User: The target is an aspartyl protease from Bacillota.

Target sequence: MKLELVNRLLEVEMTISYKGKTKIIDKLVIDTGAAHTLISSDIVEEIGIYFENGDPLVSAYGIGGEEYSFRKPVDFIKLGTHEIPEMKLDFGNLDDWGINGLIGLDILMNGKFIIDLEKLELVQNH

Starting nanobody, numbered sequentially: EVQLVESGGGVVQPGGSLRLSCVASRIDISDKIMAWYRQTPGNQRDWLATIFPNGGAPYADSVKGRFTVSRDNAKNTVYLQMNSLRPEDTALYYCRDLRSGYWGQGTLVTVSS

Folding the sequences together gives this model.
């Protein structure tokens, strides 16, 4: 699938499905330095992804620890032709980041992706 | 305690340039996501640019092409290079560590003829 180089960031689109509802999320940045994928919670609220009692809180940020990421299992994600069922993803407030999320090693390694910087492509090596 | 200190603000004519600095202490910015904002009197703070540890930097449309954010991790400093300044760029400018939420005290930029 094509990567887009925007502001020195490698951007992709990814499909997420939660309880039978799907959304395509753009402005996701490939980040090999991130162990876990982090998605803007505001972007996915329309498909029912929001913090609920019992969801694990997985990081604290903001003054006084007022903002947290929460972790939820989703039905699947689809990145290019690769679909990962029952993925646990992190969701948090990214309003001032200028992007909609970070694609981390959890997805990249699961899909066995190759980042081709010459062709600007994300290639699956199954 | 963590401190972010902005400097480099001042008075400049339209079309001029300024370089702002944000020096951090008691926090290592080398792995931090840092951002610049500005605030005009009577208005809320506007996000301008974010800089990631790898140097990637998204910008607000209002400053794209005129402002450049950069970092020097050895000096624990983030910069905002402002070119082609306009009177509407007159504001108090802040830096922020997005993960921790710490704000600087701000540096005033005045663009006037």
């Amino acid at each position: 699938m094509k990567l887009e180089l925007v502001n020195r960031l490698l951007e992709v689109e990814m499909t997420i499905s939660y309880k039978g509802k799907t959304k395509i999320i753009d402005k996701l940045v490939i980040d090999t330095g991130a162990a876990h994928t982090l998605i803007s919670s505001d972007i996915v609220e329309e498909i029912g992804i929001y913090f609920e009692n019992g969801d694990p809180l997985v990081s604290a940020y903001g003054i006084g620890g007022e903002e947290y990421s929460f972790r939820k299992p989703v039905d699947f994600i689809k990145l290019g032709t690769h679909e990962i069922p029952e993925m646990k993803l992190d969701f948090g407030n990214l309003d001032d980041w200028g992007i909609n999320g970070l694609i981390g090693l959890d997805i990249l390694m699961n899909g066995k992706f190759i980042i081709d910087l010459e062709k600007l492509e994300l290639v699956q090596n199954h | 305690e963590v401190q972010l200190v902005e400097s480099g603000g001042g008075v400049v004519q339209p079309g001029g340039s300024l370089r702002l600095s944000c020096v951090a202490s008691r926090i290592d910015i080398s792995d931090k996501i840092m951002a610049w904002y500005r605030q005009t009197p009577g208005n809320q703070r506007d996000w301008l640019a974010t800089i990631f540890p790898n140097g990637g930097a998204p910008y607000a449309d209002s400053v794209k092409g005129r402002f450049t954010v950069s970092r020097d991790n050895a000096k624990n400093t983030v910069y905002l290079q402002m070119n082609s300044l306009r009177p509407e760029d007159t504001a108090l400018y802040y830096c922020r560590d997005l993960r921790s939420g710490y704000w600087g005290q701000g540096t005033l930029v005045t663009v006037s003829s």

Every structure and effect discussed here is predicted by computer rather than measured.

Is P58A in the binder's CDR2 worth making? The starting design has no reliable pose, so P58 has no known contacts.

Advisor: Not for binding; no change is expected. A58 rests against target G98, apparently to little effect, and the starting design remains the current lead.

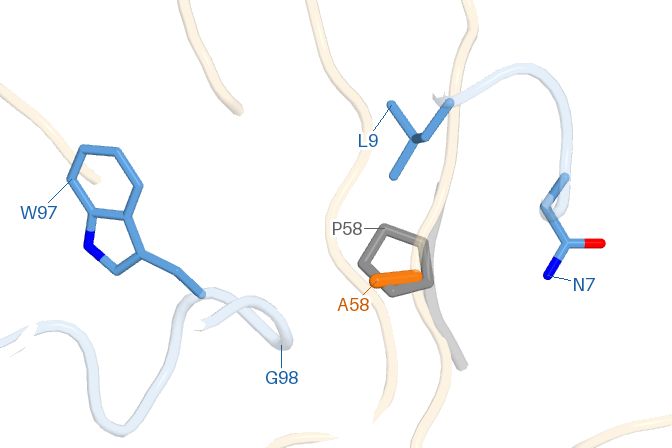
P58A near target N7, L9, W97 and G98, with the old side chain gray, the new one orange and target residues blue. Each close-up shows one of several predicted models, with close polar atoms joined by dashes; the description keeps to bonds found in a majority of the models.

User: Would Y102F, at another unplaced residue in CDR3, keep, gain or lose binding?

Advisor: It is likely to keep it. F102 finds no lasting contact with the target, and the mutation is not retained.

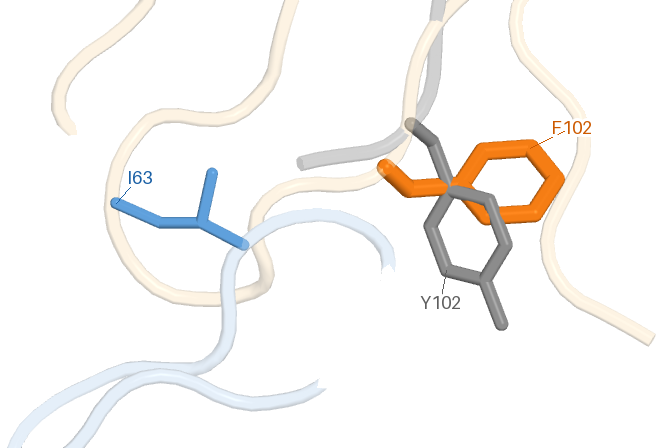
Y102F with target I63.

User: Where does T50M land relative to the current lead? T50, in CDR2, also lacks known partners.

Advisor: Below it, as predicted. The pose stays uncertain, so no contact explains the drop.

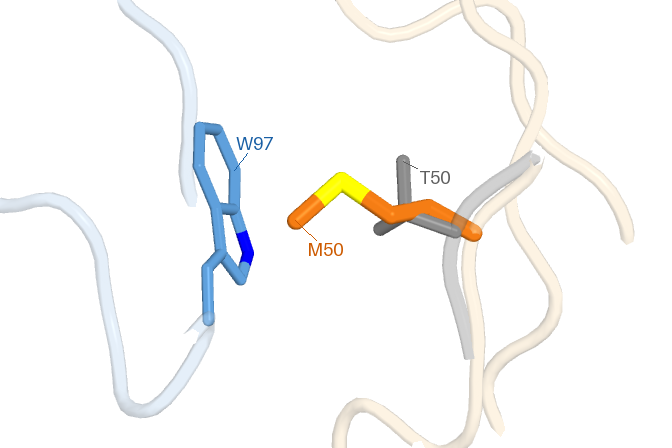
T50M near target W97, with the old binder laid onto the new pose.

User: Is G56L+S100D worthwhile? Neither residue, in CDR2 and CDR3 respectively, has established contacts.

Advisor: Probably not; binding is predicted to fall. No dependable pose emerges, and the two mutations' effects cannot be separated.

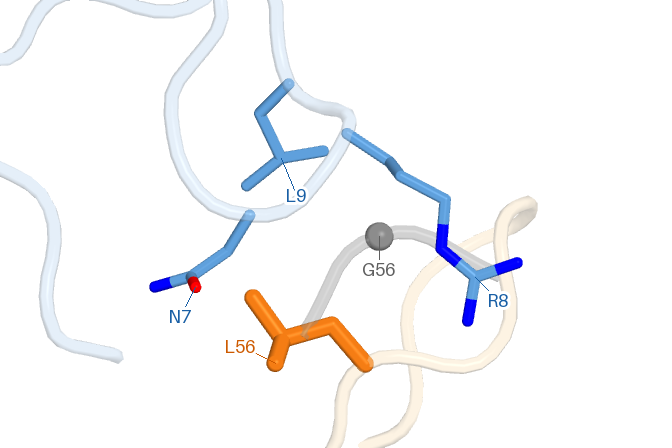
G56L beside target N7, R8 and L9.

User: What should I expect from N54E+S100F, at unplaced positions in the same two loops?

Advisor: Binding is likely to hold level. The added charge and ring leave the pose unresolved, and the current lead stands.

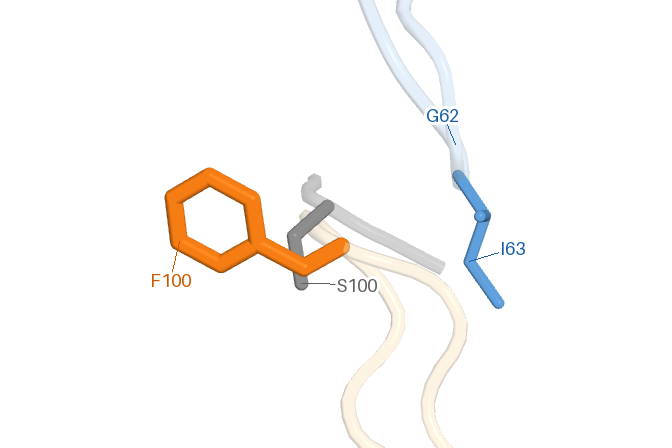
S100F with target G62 and I63.

User: How does Y59F+R99F compare? Again these are CDR2 and CDR3 residues without defined partners.

Advisor: It is predicted to bind better and becomes the current lead. F99 packs against target Y61 and W97, and its backbone hydrogen-bonds to that of G62, while F59 makes no consistent contact. A ring among aromatic neighbors plausibly anchors the binder, though neither mutation is tested alone.

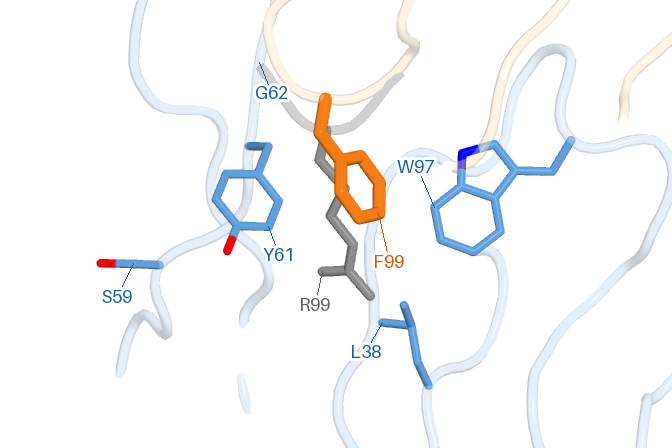
R99F among target L38, S59, Y61, G62 and W97.

User: Is I33R+P53L worth adding? I33 in CDR1 leans on target W97, and P53 in CDR2 has no stable contact.

Advisor: Probably, yes. A gain in binding is predicted, making this the current lead. R33 packs on target G64 and W97, hydrogen-bonds to the G64 and E66 backbone, and forms a salt bridge with E67. L53 lies against target I63, G64 and G65, with a backbone hydrogen bond to I63, which proline, lacking an amide hydrogen, could not donate.

The pose shifts: binder F52 gains target I63 and G64, binder N54 gains I63, and binder F99 leaves Y61 and G62. Together, the mutations seem to grip the exposed backbone of this glycine-rich loop.

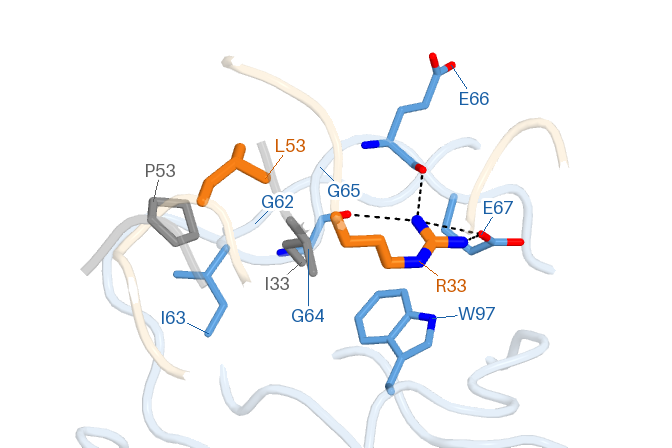
I33R+P53L along target G62 through E67, with W97.

User: Would F52L+L98I keep, gain or lose binding? F52 in CDR2 touches target L9, I63, G64, W97 and I99; L98 in CDR3 touches target D96.

Advisor: It is likely to lose a great deal, and the pose becomes unreliable. Leucine may be too small for the ring's hydrophobic niche, but this mutant cannot apportion the loss.

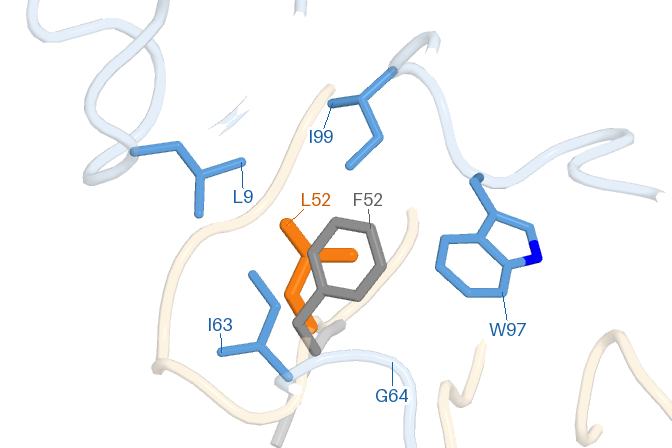
F52L near target L9, I63, G64, W97 and I99, with the mutant laid onto the earlier pose.

User: Where does R33T+L53I land? R33 holds target G64, E66, E67 and W97, and L53 lines I63 through G65.

Advisor: Far below the current lead in predicted binding, with no trustworthy pose. Threonine lacks arginine's reach and charge, and isoleucine's branching near the backbone may fit the loop poorly. Either could be responsible.

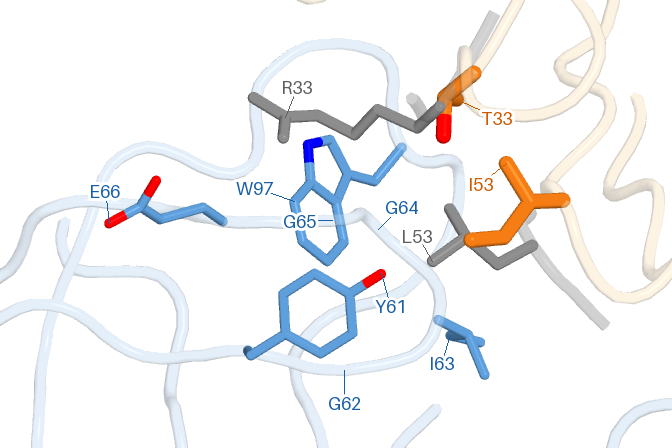
R33T+L53I with target Y61 through E66 and W97.

User: Is P58A worth another try? In the current lead, P58 touches target L9 and G98.

Advisor: Probably, yes. Binding is predicted to improve, and this becomes the current lead. A58 keeps only target G98, but binder F59 now packs on target N7. Removing proline may let this stretch settle against the target, a benefit that perhaps needs an established pose, given the earlier neutral result.

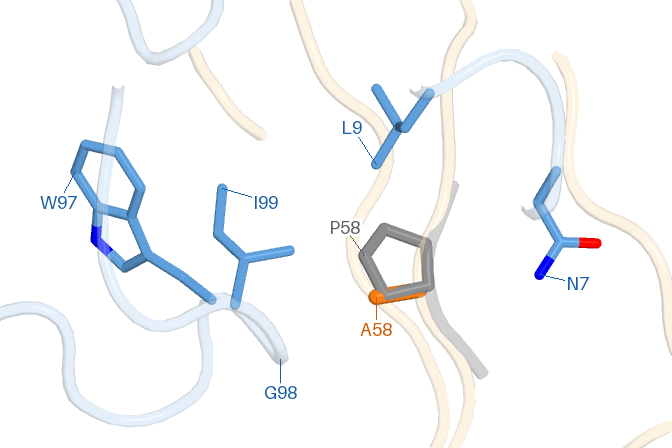
P58A near target N7, L9, W97, G98 and I99.

User: What happens to binding with N54I+F99K? N54 contacts target I63, and F99 now rests on target E66 and Y68.

Advisor: A large loss is likely. I54 still touches I63, and K99 forms a salt bridge with E66 but loses Y68. An exposed charge pair may be a poor substitute for aromatic packing, although N54I could contribute too.

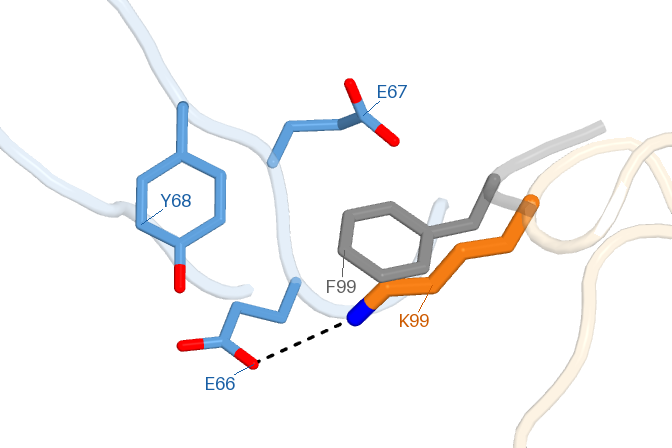
F99K beside target E66, E67 and Y68.

User: How does R33W+G56D compare? R33 has its hydrogen bonds and salt bridge to the target loop, while G56 only grazes target N7, R8 and L9.

Advisor: It is predicted to fall far below the current lead, without a reliable pose. Tryptophan cannot replace the salt bridge to target E67, and aspartate may crowd a spot suited to glycine. Their shares are unknown.

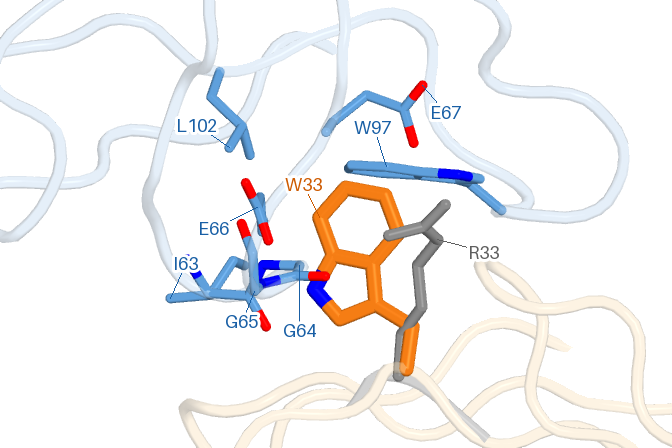
R33W near target I63 through E67 and W97, with the mutant laid onto the earlier pose.

User: Is T50I+L98H worth it? T50 hydrogen-bonds to the target's D96 backbone and packs on W97; L98 touches D96.

Advisor: Probably not; binding is predicted to drop sharply, and the pose is no longer dependable. Isoleucine lacks threonine's hydrogen-bonding hydroxyl, a plausible cause, though histidine may also fit badly.

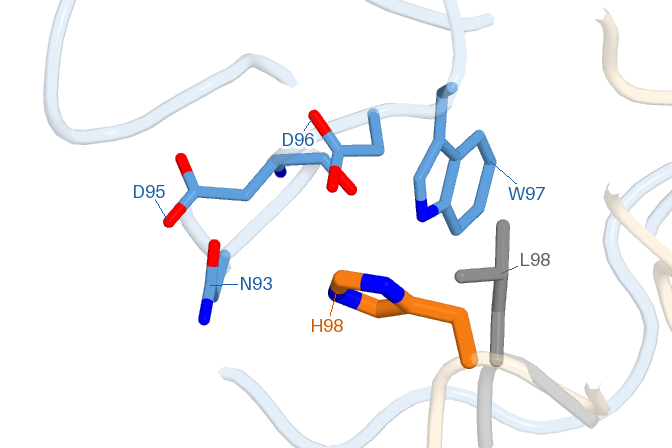
L98H near target N93, D95, D96 and W97, with the mutant laid onto the earlier pose.

User: Would F52D+F59I keep, gain or lose binding? F52 sits among target L9, I63, W97 and I99, and F59 against N7.

Advisor: It is likely to lose heavily, with no convincing pose. Burying a charge among hydrophobic residues should be costly, but the second lost ring may matter as well.

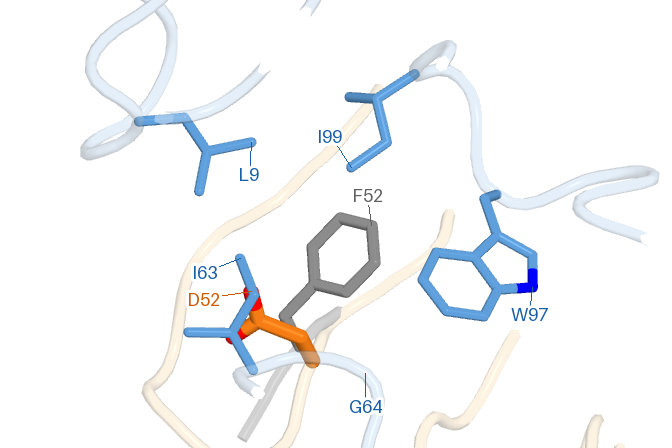
F52D among target L9, I63, G64, W97 and I99, with the mutant laid onto the earlier pose.

User: Where does F52L alone land, replacing the ring that touches those same four target residues?

Advisor: Far below the current lead, by prediction, and the pose turns uncertain. This isolates position 52: hydrophobicity alone seems insufficient, and the ring's size and flat shape are probably needed to span those partners.

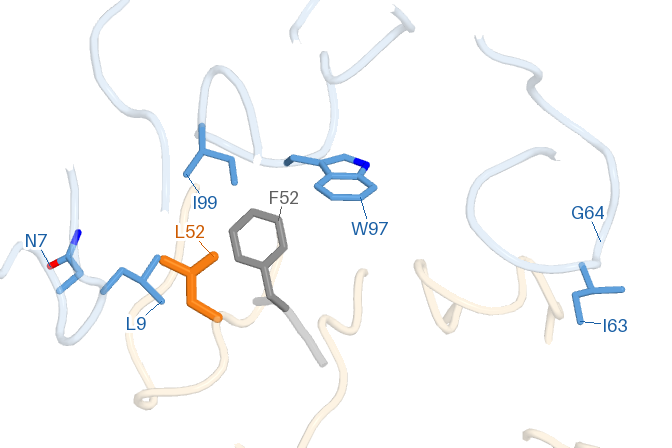
F52L near target N7, L9, I63, G64, W97 and I99.

User: Is F52L+F59Y worthwhile? It changes that ring and the one resting on target N7.

Advisor: Probably not; a steep fall in binding is predicted, again without a settled pose. F52L alone does that much, so this says little about tyrosine at 59 except that it offers no rescue.

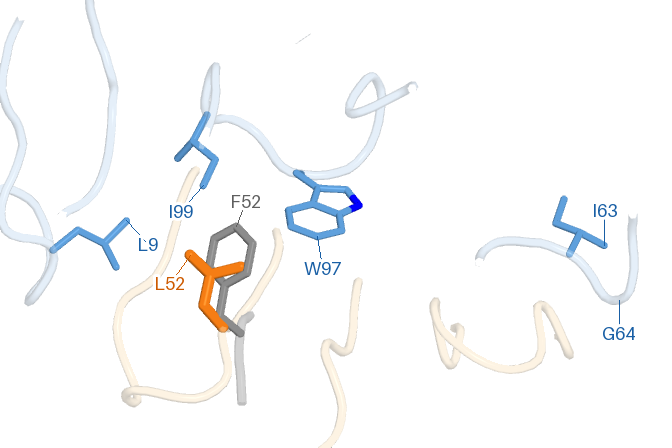
F52L with target L9, I63, G64, W97 and I99.

User: Would L98A keep, gain or lose binding? L98 packs against target D96.

Advisor: It is likely to keep it, so the current lead stays. A98 makes no persistent contact, binder R33 gains a salt bridge with target D96, and binder L53 loses target G64. Leucine's contact appears dispensable, or is offset by the new bridge.

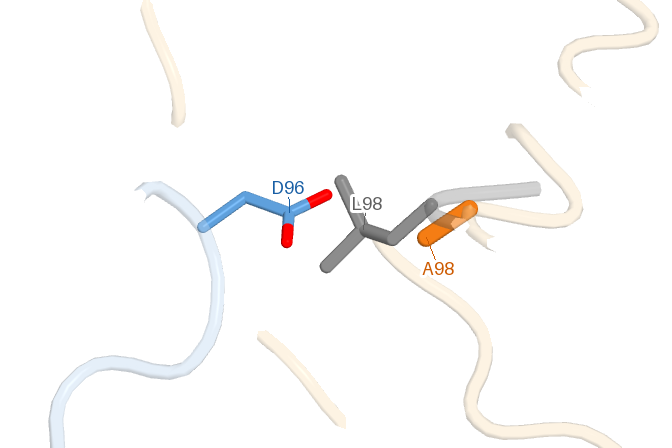
L98A beside target D96.

User: Which design is best overall, and what does this target want?

Advisor: The best carries I33R+P53L+P58A+Y59F+R99F. It has a confidently modelled interface and far better predicted binding than the start.

Its sequence: EVQLVESGGGVVQPGGSLRLSCVASRIDISDKRMAWYRQTPGNQRDWLATIFLNGGAAFADSVKGRFTVSRDNAKNTVYLQMNSLRPEDTALYYCRDLFSGYWGQGTLVTVSS

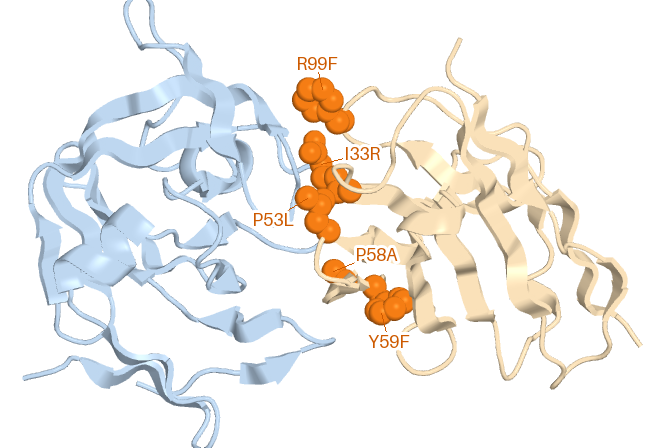
The final complex, with the target pale blue, the binder pale orange and side chains that differ from the start as orange spheres.

The predictions favor an aromatic ring at binder position 52, filling the hydrophobic patch of target L9, I63, W97 and I99; this is the clearest requirement. On evidence from paired mutations, they also favor a long, positive arginine at 33 for target E67 and the nearby backbone, leucine at 53 along target I63 through G65, and phenylalanine at 99 against target E66 and Y68.

Around target D96, the model uses hydrogen bonds from binder T50 and framework residues Y37 and W47. A small alanine is favored at 58, alongside binder A57 bonding to the target's N7 backbone and binder F59 packing on N7. Position 98 tolerates alanine.

The predictions argue against shrinking F52 and, less directly, against putting a charge there, replacing R33 or T50, or trading the ring at 99 for lysine.